Designing a minibinder against an anaerobic ribonucleoside-triphosphate reductase-activating protein

A tyrosine stands on a strand of this Straboviridae protein, the anaerobic ribonucleoside-triphosphate reductase-activating protein, just ahead of a loop that mixes polar and hydrophobic side chains. A 94-residue helical minibinder is set against this site. All structures and changes in binding here come from computation, not experiment.

Target sequence: MNFDRIYNMDVVNGKGIRVVLFVTGCNHKCDGCYNKSTWNPRNGKPYTEETENELIRLLSNPHVDGLTLTGGDPFYRTNHPVLLKLLQRVRNELPGKNVWVWTGYTLEALQSDTERCKLLPFIDVLIDGKYEKIYRLRNRFAVRTISD

Starting binder: SLEAELAGRYGGLTSPRELLEAVVRDLEEGRRPALLYFLLQIRKAYPGLSLEELHDAAANSVDDMARERGKSEEERARIMAAFADVHDEFARNQ

Backbone model:
Amino acid sequence: MNFDRIYNMDVVNGKGIRVVLFVTGCNHKCDGCYNKSTWNPRNGKPYTEETENELIRLLSNPHVDGLTLTGGDPFYRTNHPVLLKLLQRVRNELPGKNVWVWTGYTLEALQSDTERCKLLPFIDVLIDGKYEKIYRLRNRFAVRTISD
Amino acid sequence: SLEAELAGRYGGLTSPRELLEAVVRDLEEGRRPALLYFLLQIRKAYPGLSLEELHDAAANSVDDMARERGKSEEERARIMAAFADVHDEFARNQ
Repeated sequence: MNFDRIYNMDVVNGKGIRVVLFVTGCNHKCDGCYNKSTWNPRNGKPYTEETENELIRLLSNPHVDGLTLTGGDPFYRTNHPVLLKLLQRVRNELPGKNVWVWTGYTLEALQSDTERCKLLPFIDVLIDGKYEKIYRLRNRFAVRTISD
Repeated sequence: SLEAELAGRYGGLTSPRELLEAVVRDLEEGRRPALLYFLLQIRKAYPGLSLEELHDAAANSVDDMARERGKSEEERARIMAAFADVHDEFARNQ
């Protein structure tokens, strides 16, 4: 897995103060999209154990409310297995931190996917698909549709 | 007060994204008021943040908005230099 950037603190990519990971790699190619550089999974920097340790360290700040996964698509084929391990580690080491995820997949498509569905129990809020619906997954409540 | 004047100007904006669009526009044009309001709102919402933490939260949010608006690397460097100037003056007045 590769990533474009990490924000140590951010107030616009979810509720409260976020640590944000911008992954690379995406299958949801739209005509005229300006973010084509994040669609190539080979773009950016390699995600390593040191990268994951740094994310955990940043998330340990008591002012940080949680982790946001965005950029390309967290559910891209080379991304979701690595991110499953990250989310399990966050749940185990930092159980008070919430998880927000932006994706081009619909919630229904993810629920039907035998591998990608494994991430859903670790996600508090999912902003899905081309319709950009918001789902509050850990609280078992689909929250509002938001349009970009 | 300065906050009251800025709230009169920007308080009608209904989303953080609208405010950050104004911040990026102001910084590109050498103006300060939208960013000052944004910094005050972060400090009001998160009074326990250090000045460095407030800087990082605001800087990353501005950088993300500039990227979302398709700014080139050169344009973003100018925006973030203007951000740094405004933030340094804000920090001195705290």

Each trial mutates the incumbent, the best design so far, and is compared with it.

Trial 1 makes the binder loop mutations Y46I and G48E. Y46 lies against target G16 and I17, and the backbone of G48 hydrogen-bonds to target H63. Predicted affinity falls sharply, and no reliable pose emerges. The loop may need glycine's flexibility, or may suit a branched isoleucine poorly.

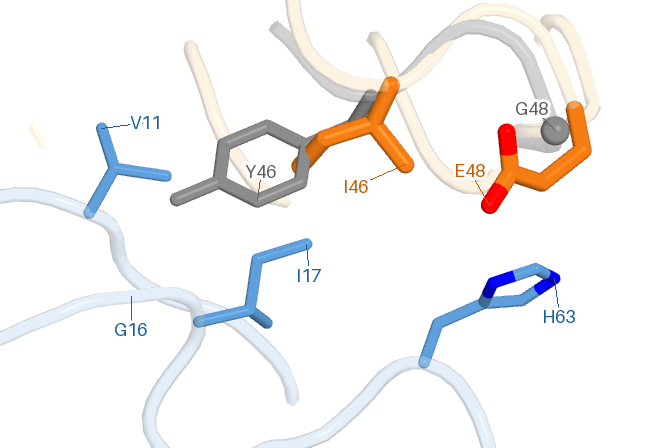
Y46I and G48E overlaid on the incumbent's pose near target V11, G16, I17 and H63, with old side chains gray, new ones orange and target residues blue. Each close-up shows one of several predicted models, with close polar atoms joined by dashes; the text follows the consensus of the predictions, so the two can differ.

Trial 2 tries D56S and D64S in helix 4. D56 hydrogen-bonds to target N8. D64 forms a salt bridge with target R5 and hydrogen-bonds to Y7 and N13, but sits close to the similarly charged D10. The modelled interaction gets stronger, and this variant becomes the incumbent. S56 only grazes target N8 and M9, while S64 rests on Y7 and still bonds to N13. Relief of repulsion from D10 may outweigh the lost salt bridge, though either serine could be responsible.

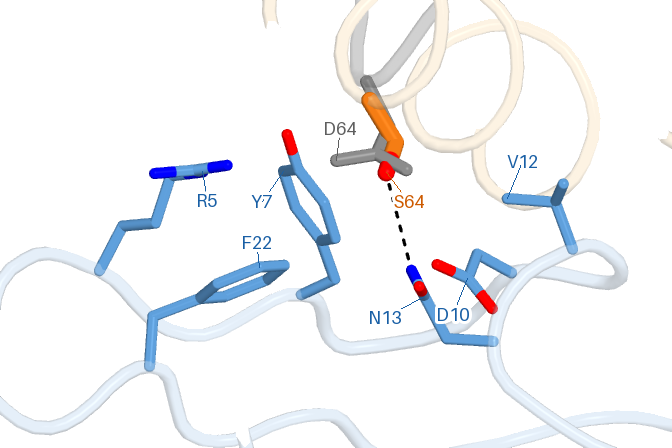
D64S with target R5, Y7, D10, V12, N13 and F22.

Trial 3 introduces G12H at a binder loop position with no lasting target contact. Predicted affinity rises, so the mutation is kept. The histidine makes no consistent contact either, leaving the gain unexplained by the interface.

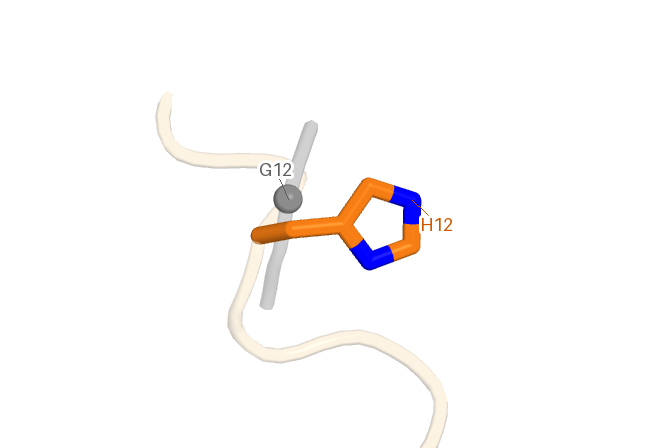
G12H, with no target residue near enough to draw.

Trial 4 pairs Y46N with E53D. Y46 touches target I17, while E53, in helix 4, lies on target M9 and hydrogen-bonds to N61. The modelled interface deteriorates, and the incumbent stays. Both new residues keep these contacts, but binder G48 loses its bond to target H63. Perhaps the shorter side chains shift this edge of the interface.

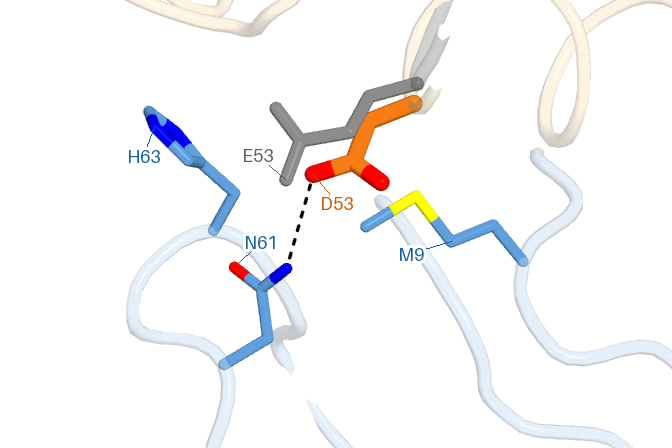
E53D with target M9, N61 and H63.

Trial 5 is S64A, at the serine that rests on target Y7 and hydrogen-bonds to N13. By the model, the variant is far less likely to bind. Alanine still touches Y7, but the N13 bond disappears and binder S61 loses its packing against target V12. Since only a hydroxyl is removed, that polar group probably helps seat helix 4.

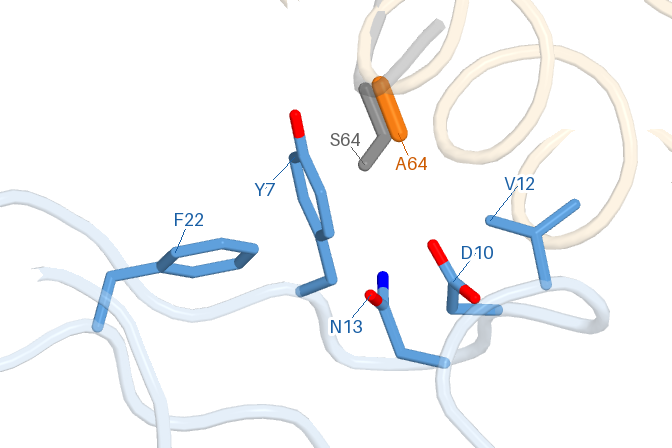
S64A with target Y7, D10, V12, N13 and F22.

Trial 6 makes K44R in helix 3, where the lysine has no regular target partner. Predicted affinity is essentially unchanged, and the incumbent remains. The arginine also finds no partner, as might be expected of a conservative swap outside the interface. Binder R17 picks up packing and a hydrogen bond with target Y135, to no evident benefit.

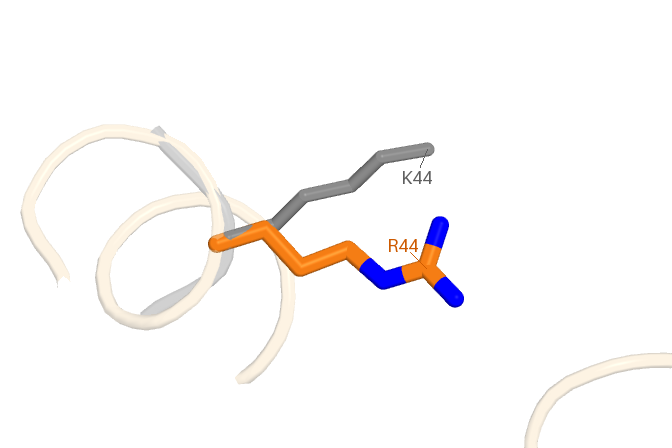
K44R, with no target residue within drawing range.

Trial 7 combines F38D in helix 3 with E68L in helix 4. F38 packs against target V11, and E68 against target Y34. The modelled interaction gets much weaker, with no dependable placement of the binder. A carboxylate is a poor partner for valine, which makes F38D a plausible cause, but E68L may contribute.

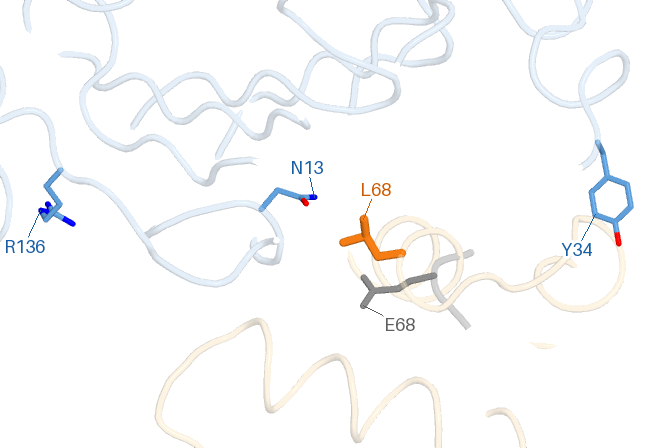
E68L with target N13, Y34 and R136.

Trial 8 tests Y46M and S61T. Y46 contacts target I17, while S61, in helix 4, hydrogen-bonds to the backbone of target V11 and nestles against V12. Predicted affinity drops steeply, and the pose becomes uncertain. Threonine keeps the hydroxyl, but its extra methyl may not fit so near the target backbone. The methionine's share is unknown.

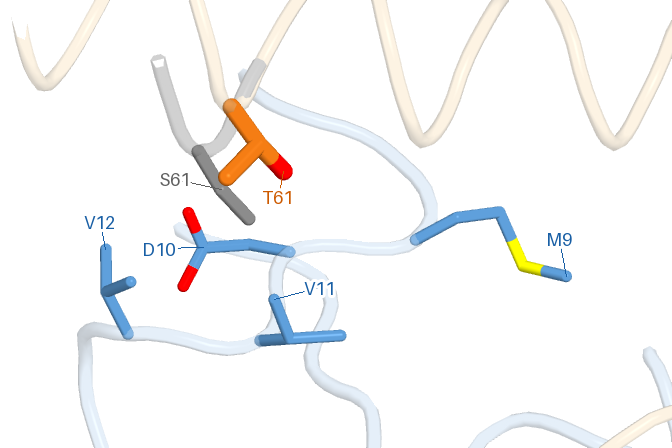
S61T with target M9, D10, V11 and V12.

Trial 9 brings in A57F and S61V, a helical turn apart. A57 brushes target M9, D10 and V11, and S61 bonds to the V11 backbone. The modelled interface deteriorates badly, and no convincing complex forms. Valine cannot make serine's hydrogen bond, and phenylalanine may crowd the target loop.

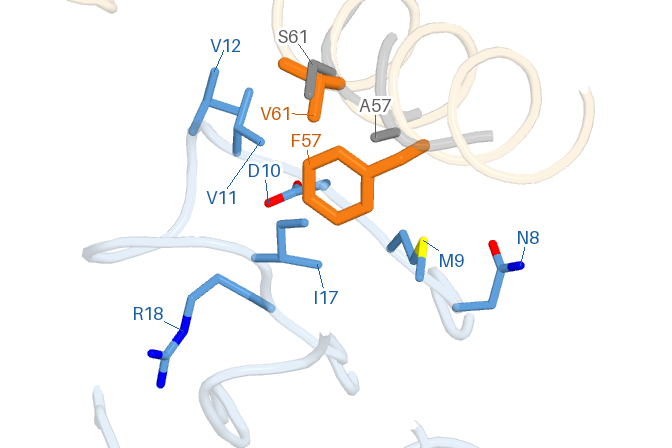
A57F and S61V overlaid on the incumbent's pose, with target N8 to V12, I17 and R18.

Trial 10 joins L20A in helix 2 to Y46N. L20 packs against target V12, and Y46 against I17. The variant is more likely to bind, by the model, and takes over as incumbent. A20 scarcely reaches V12 and N46 still contacts I17, while binder P16 and I42 now pack on target V11, and binder M65 on V12. Trimming bulk may let the helices close around these valines. The G48 bond to target H63 is lost again, so its loss alone seems not to explain trial 4. Suspicion there shifts to E53D, although Y46N is never tested by itself.

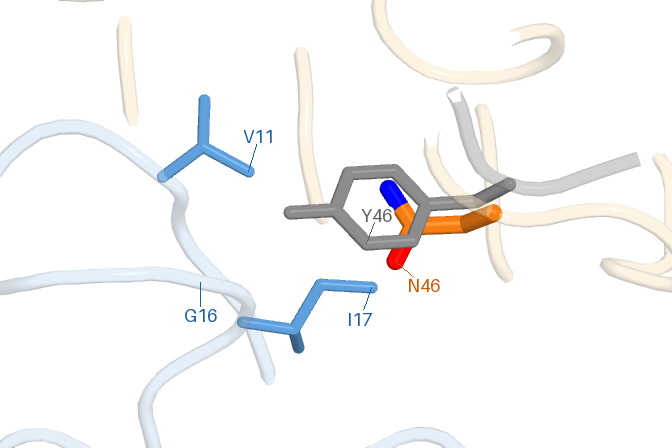
Y46N with target V11, G16 and I17.

Trial 11 makes E53V, replacing the glutamate that lies on target M9 and hydrogen-bonds to N61. Predicted affinity falls a long way. Valine keeps the M9 contact but cannot bond to N61. Since aspartate kept that bond in trial 4 and the design still fared worse, both glutamate's polar tip and its length may matter.

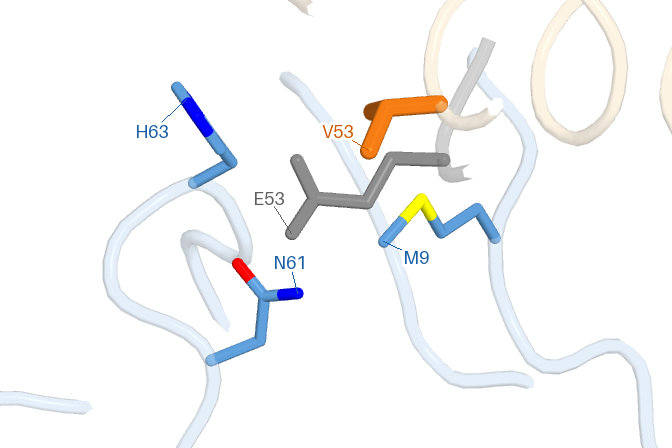
E53V with target M9, N61 and H63.

Trial 12 applies S15N and D63W. Binder S15, in a loop, has no persistent target contact, while D63, in helix 4, packs against target Y7 and hydrogen-bonds to it. The modelled interaction gets far weaker, and the binder's position is unresolved. Tryptophan's bulk and the loss of the carboxylate beside Y7 are the likelier causes, though S15N is not ruled out.

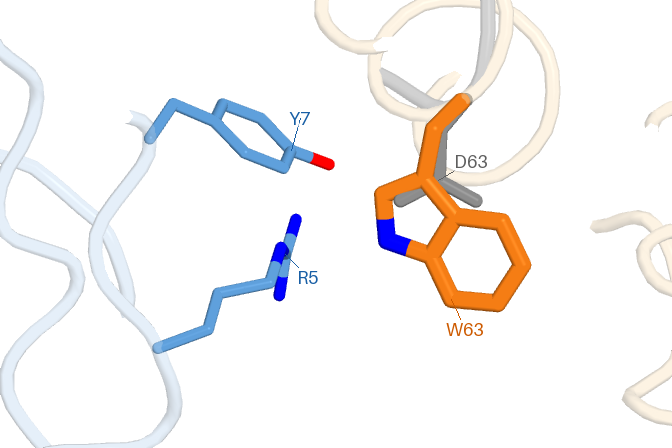
D63W overlaid on the incumbent's pose, with target R5 and Y7.

Trial 13 couples A20L with S61A. A20 makes only glancing contact with target V12, and S61 touches V12 while bonding to the V11 backbone. The modelled interface deteriorates severely, leaving no trustworthy pose. Earlier incumbents docked with leucine at position 20, so the missing serine hydroxyl is the stronger suspect.

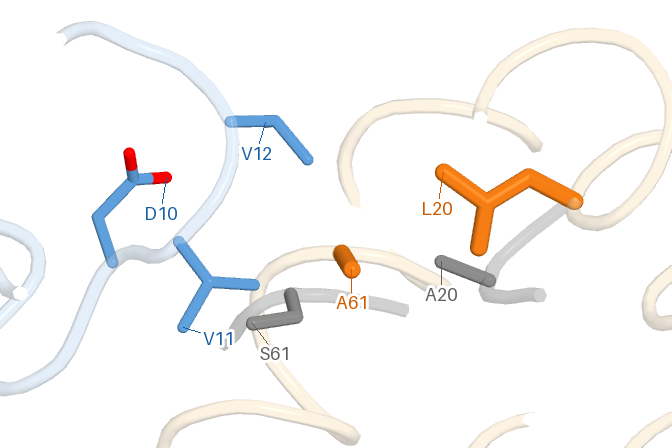
S61A and A20L with target D10, V11 and V12.

Trial 14 makes F38Y and L49F. F38 sits against target V11, and the loop residue L49 against target I17 and H63. By the model, binding is much less likely, and no pose is well supported. Both mutations enlarge side chains that may already fit snugly, and F38Y adds a polar group to a hydrophobic contact.

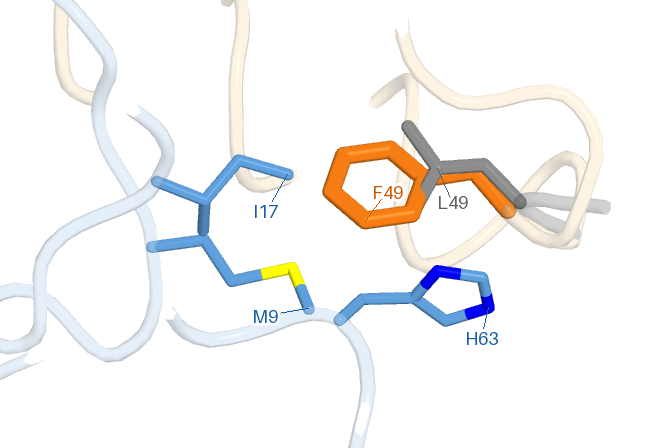
L49F overlaid on the incumbent's pose, with target M9, I17 and H63.

Trial 15 tries D63W with R67W in helix 4. D63 bonds to target Y7, and R67 lies against target R5 despite their shared positive charge. Predicted affinity plunges, and the model settles on no clear arrangement. Any relief of repulsion is evidently not enough, and the resemblance to trial 12 points toward D63W without isolating it.

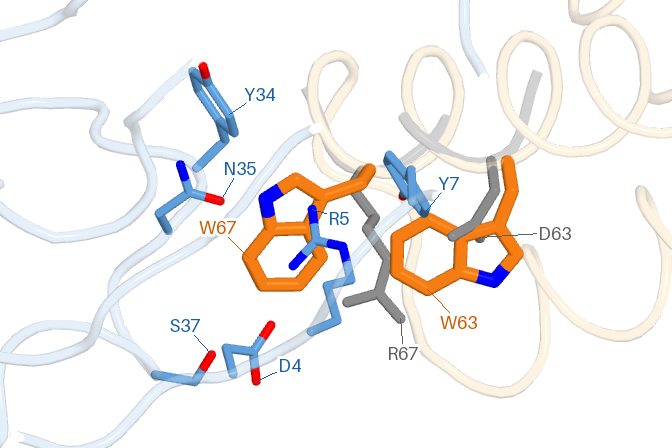
D63W and R67W overlaid on the incumbent's pose, with target D4, R5, Y7, Y34, N35 and S37.

Trial 16 tests R17H and D63S. Binder R17, in helix 2, packs against target V12 and hydrogen-bonds to its backbone, while D63 packs and bonds with target Y7. The modelled interaction gets weaker. H17 hardly reaches V12, and S63 keeps only the hydrogen bond to Y7. Binder L49 gains contact with target M9 and S64 bonds to D10, but S64 stops packing on Y7 and M65 on V12. The shorter side chains probably loosen the fit around V12 and Y7.

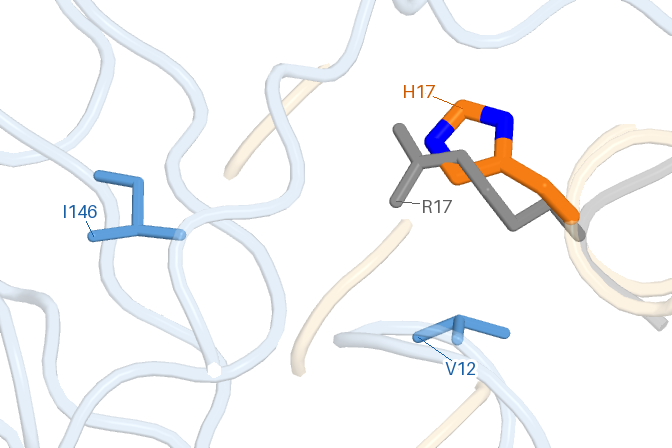
R17H with target V12 and I146.

The best design is the incumbent from trial 10, carrying G12H, L20A, Y46N, D56S and D64S. Its predicted affinity is far above that of the start, and its interface is modelled with confidence.

Final binder: SLEAELAGRYGHLTSPRELAEAVVRDLEEGRRPALLYFLLQIRKANPGLSLEELHSAAANSVDSMARERGKSEEERARIMAAFADVHDEFARNQ

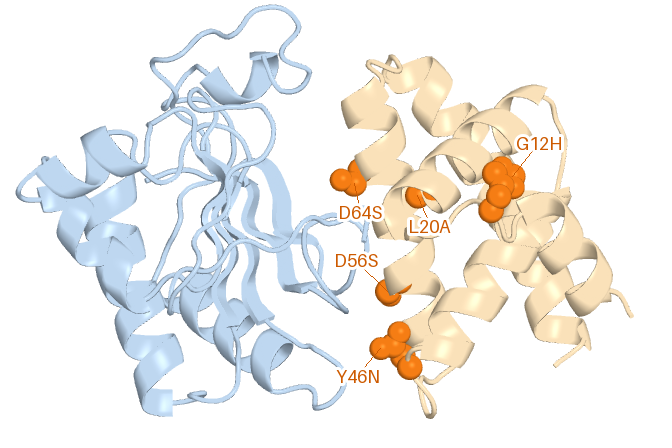
The final complex, with the target pale blue, the binder pale orange and side chains that differ from the start as orange spheres.

The predictions favor close-fitting hydrophobic cover for the target's loops: binder P16, F38 and I42 on V11, M65 on V12, and L49 on I17 and H63. A long arginine at binder position 17 reaches the V12 backbone, and smaller residues at 20 and 46 are favored as a pair.

Along helix 4, the predictions favor well-placed polar groups. Binder E53 bonds to target N61, N60 to N8 and the M9 backbone, S61 to the V11 backbone, D63 to Y7 and S64 to N13. Single mutations give the firmest support, for glutamate at 53 and a hydroxyl at 64. Every variant replacing S61 fares far worse, though always with a second mutation. By the model, it is best to avoid stripping these polar groups, putting charge against target V11, or adding aromatic bulk at binder positions 49, 57 and 63, with the last two cautions resting on paired mutations.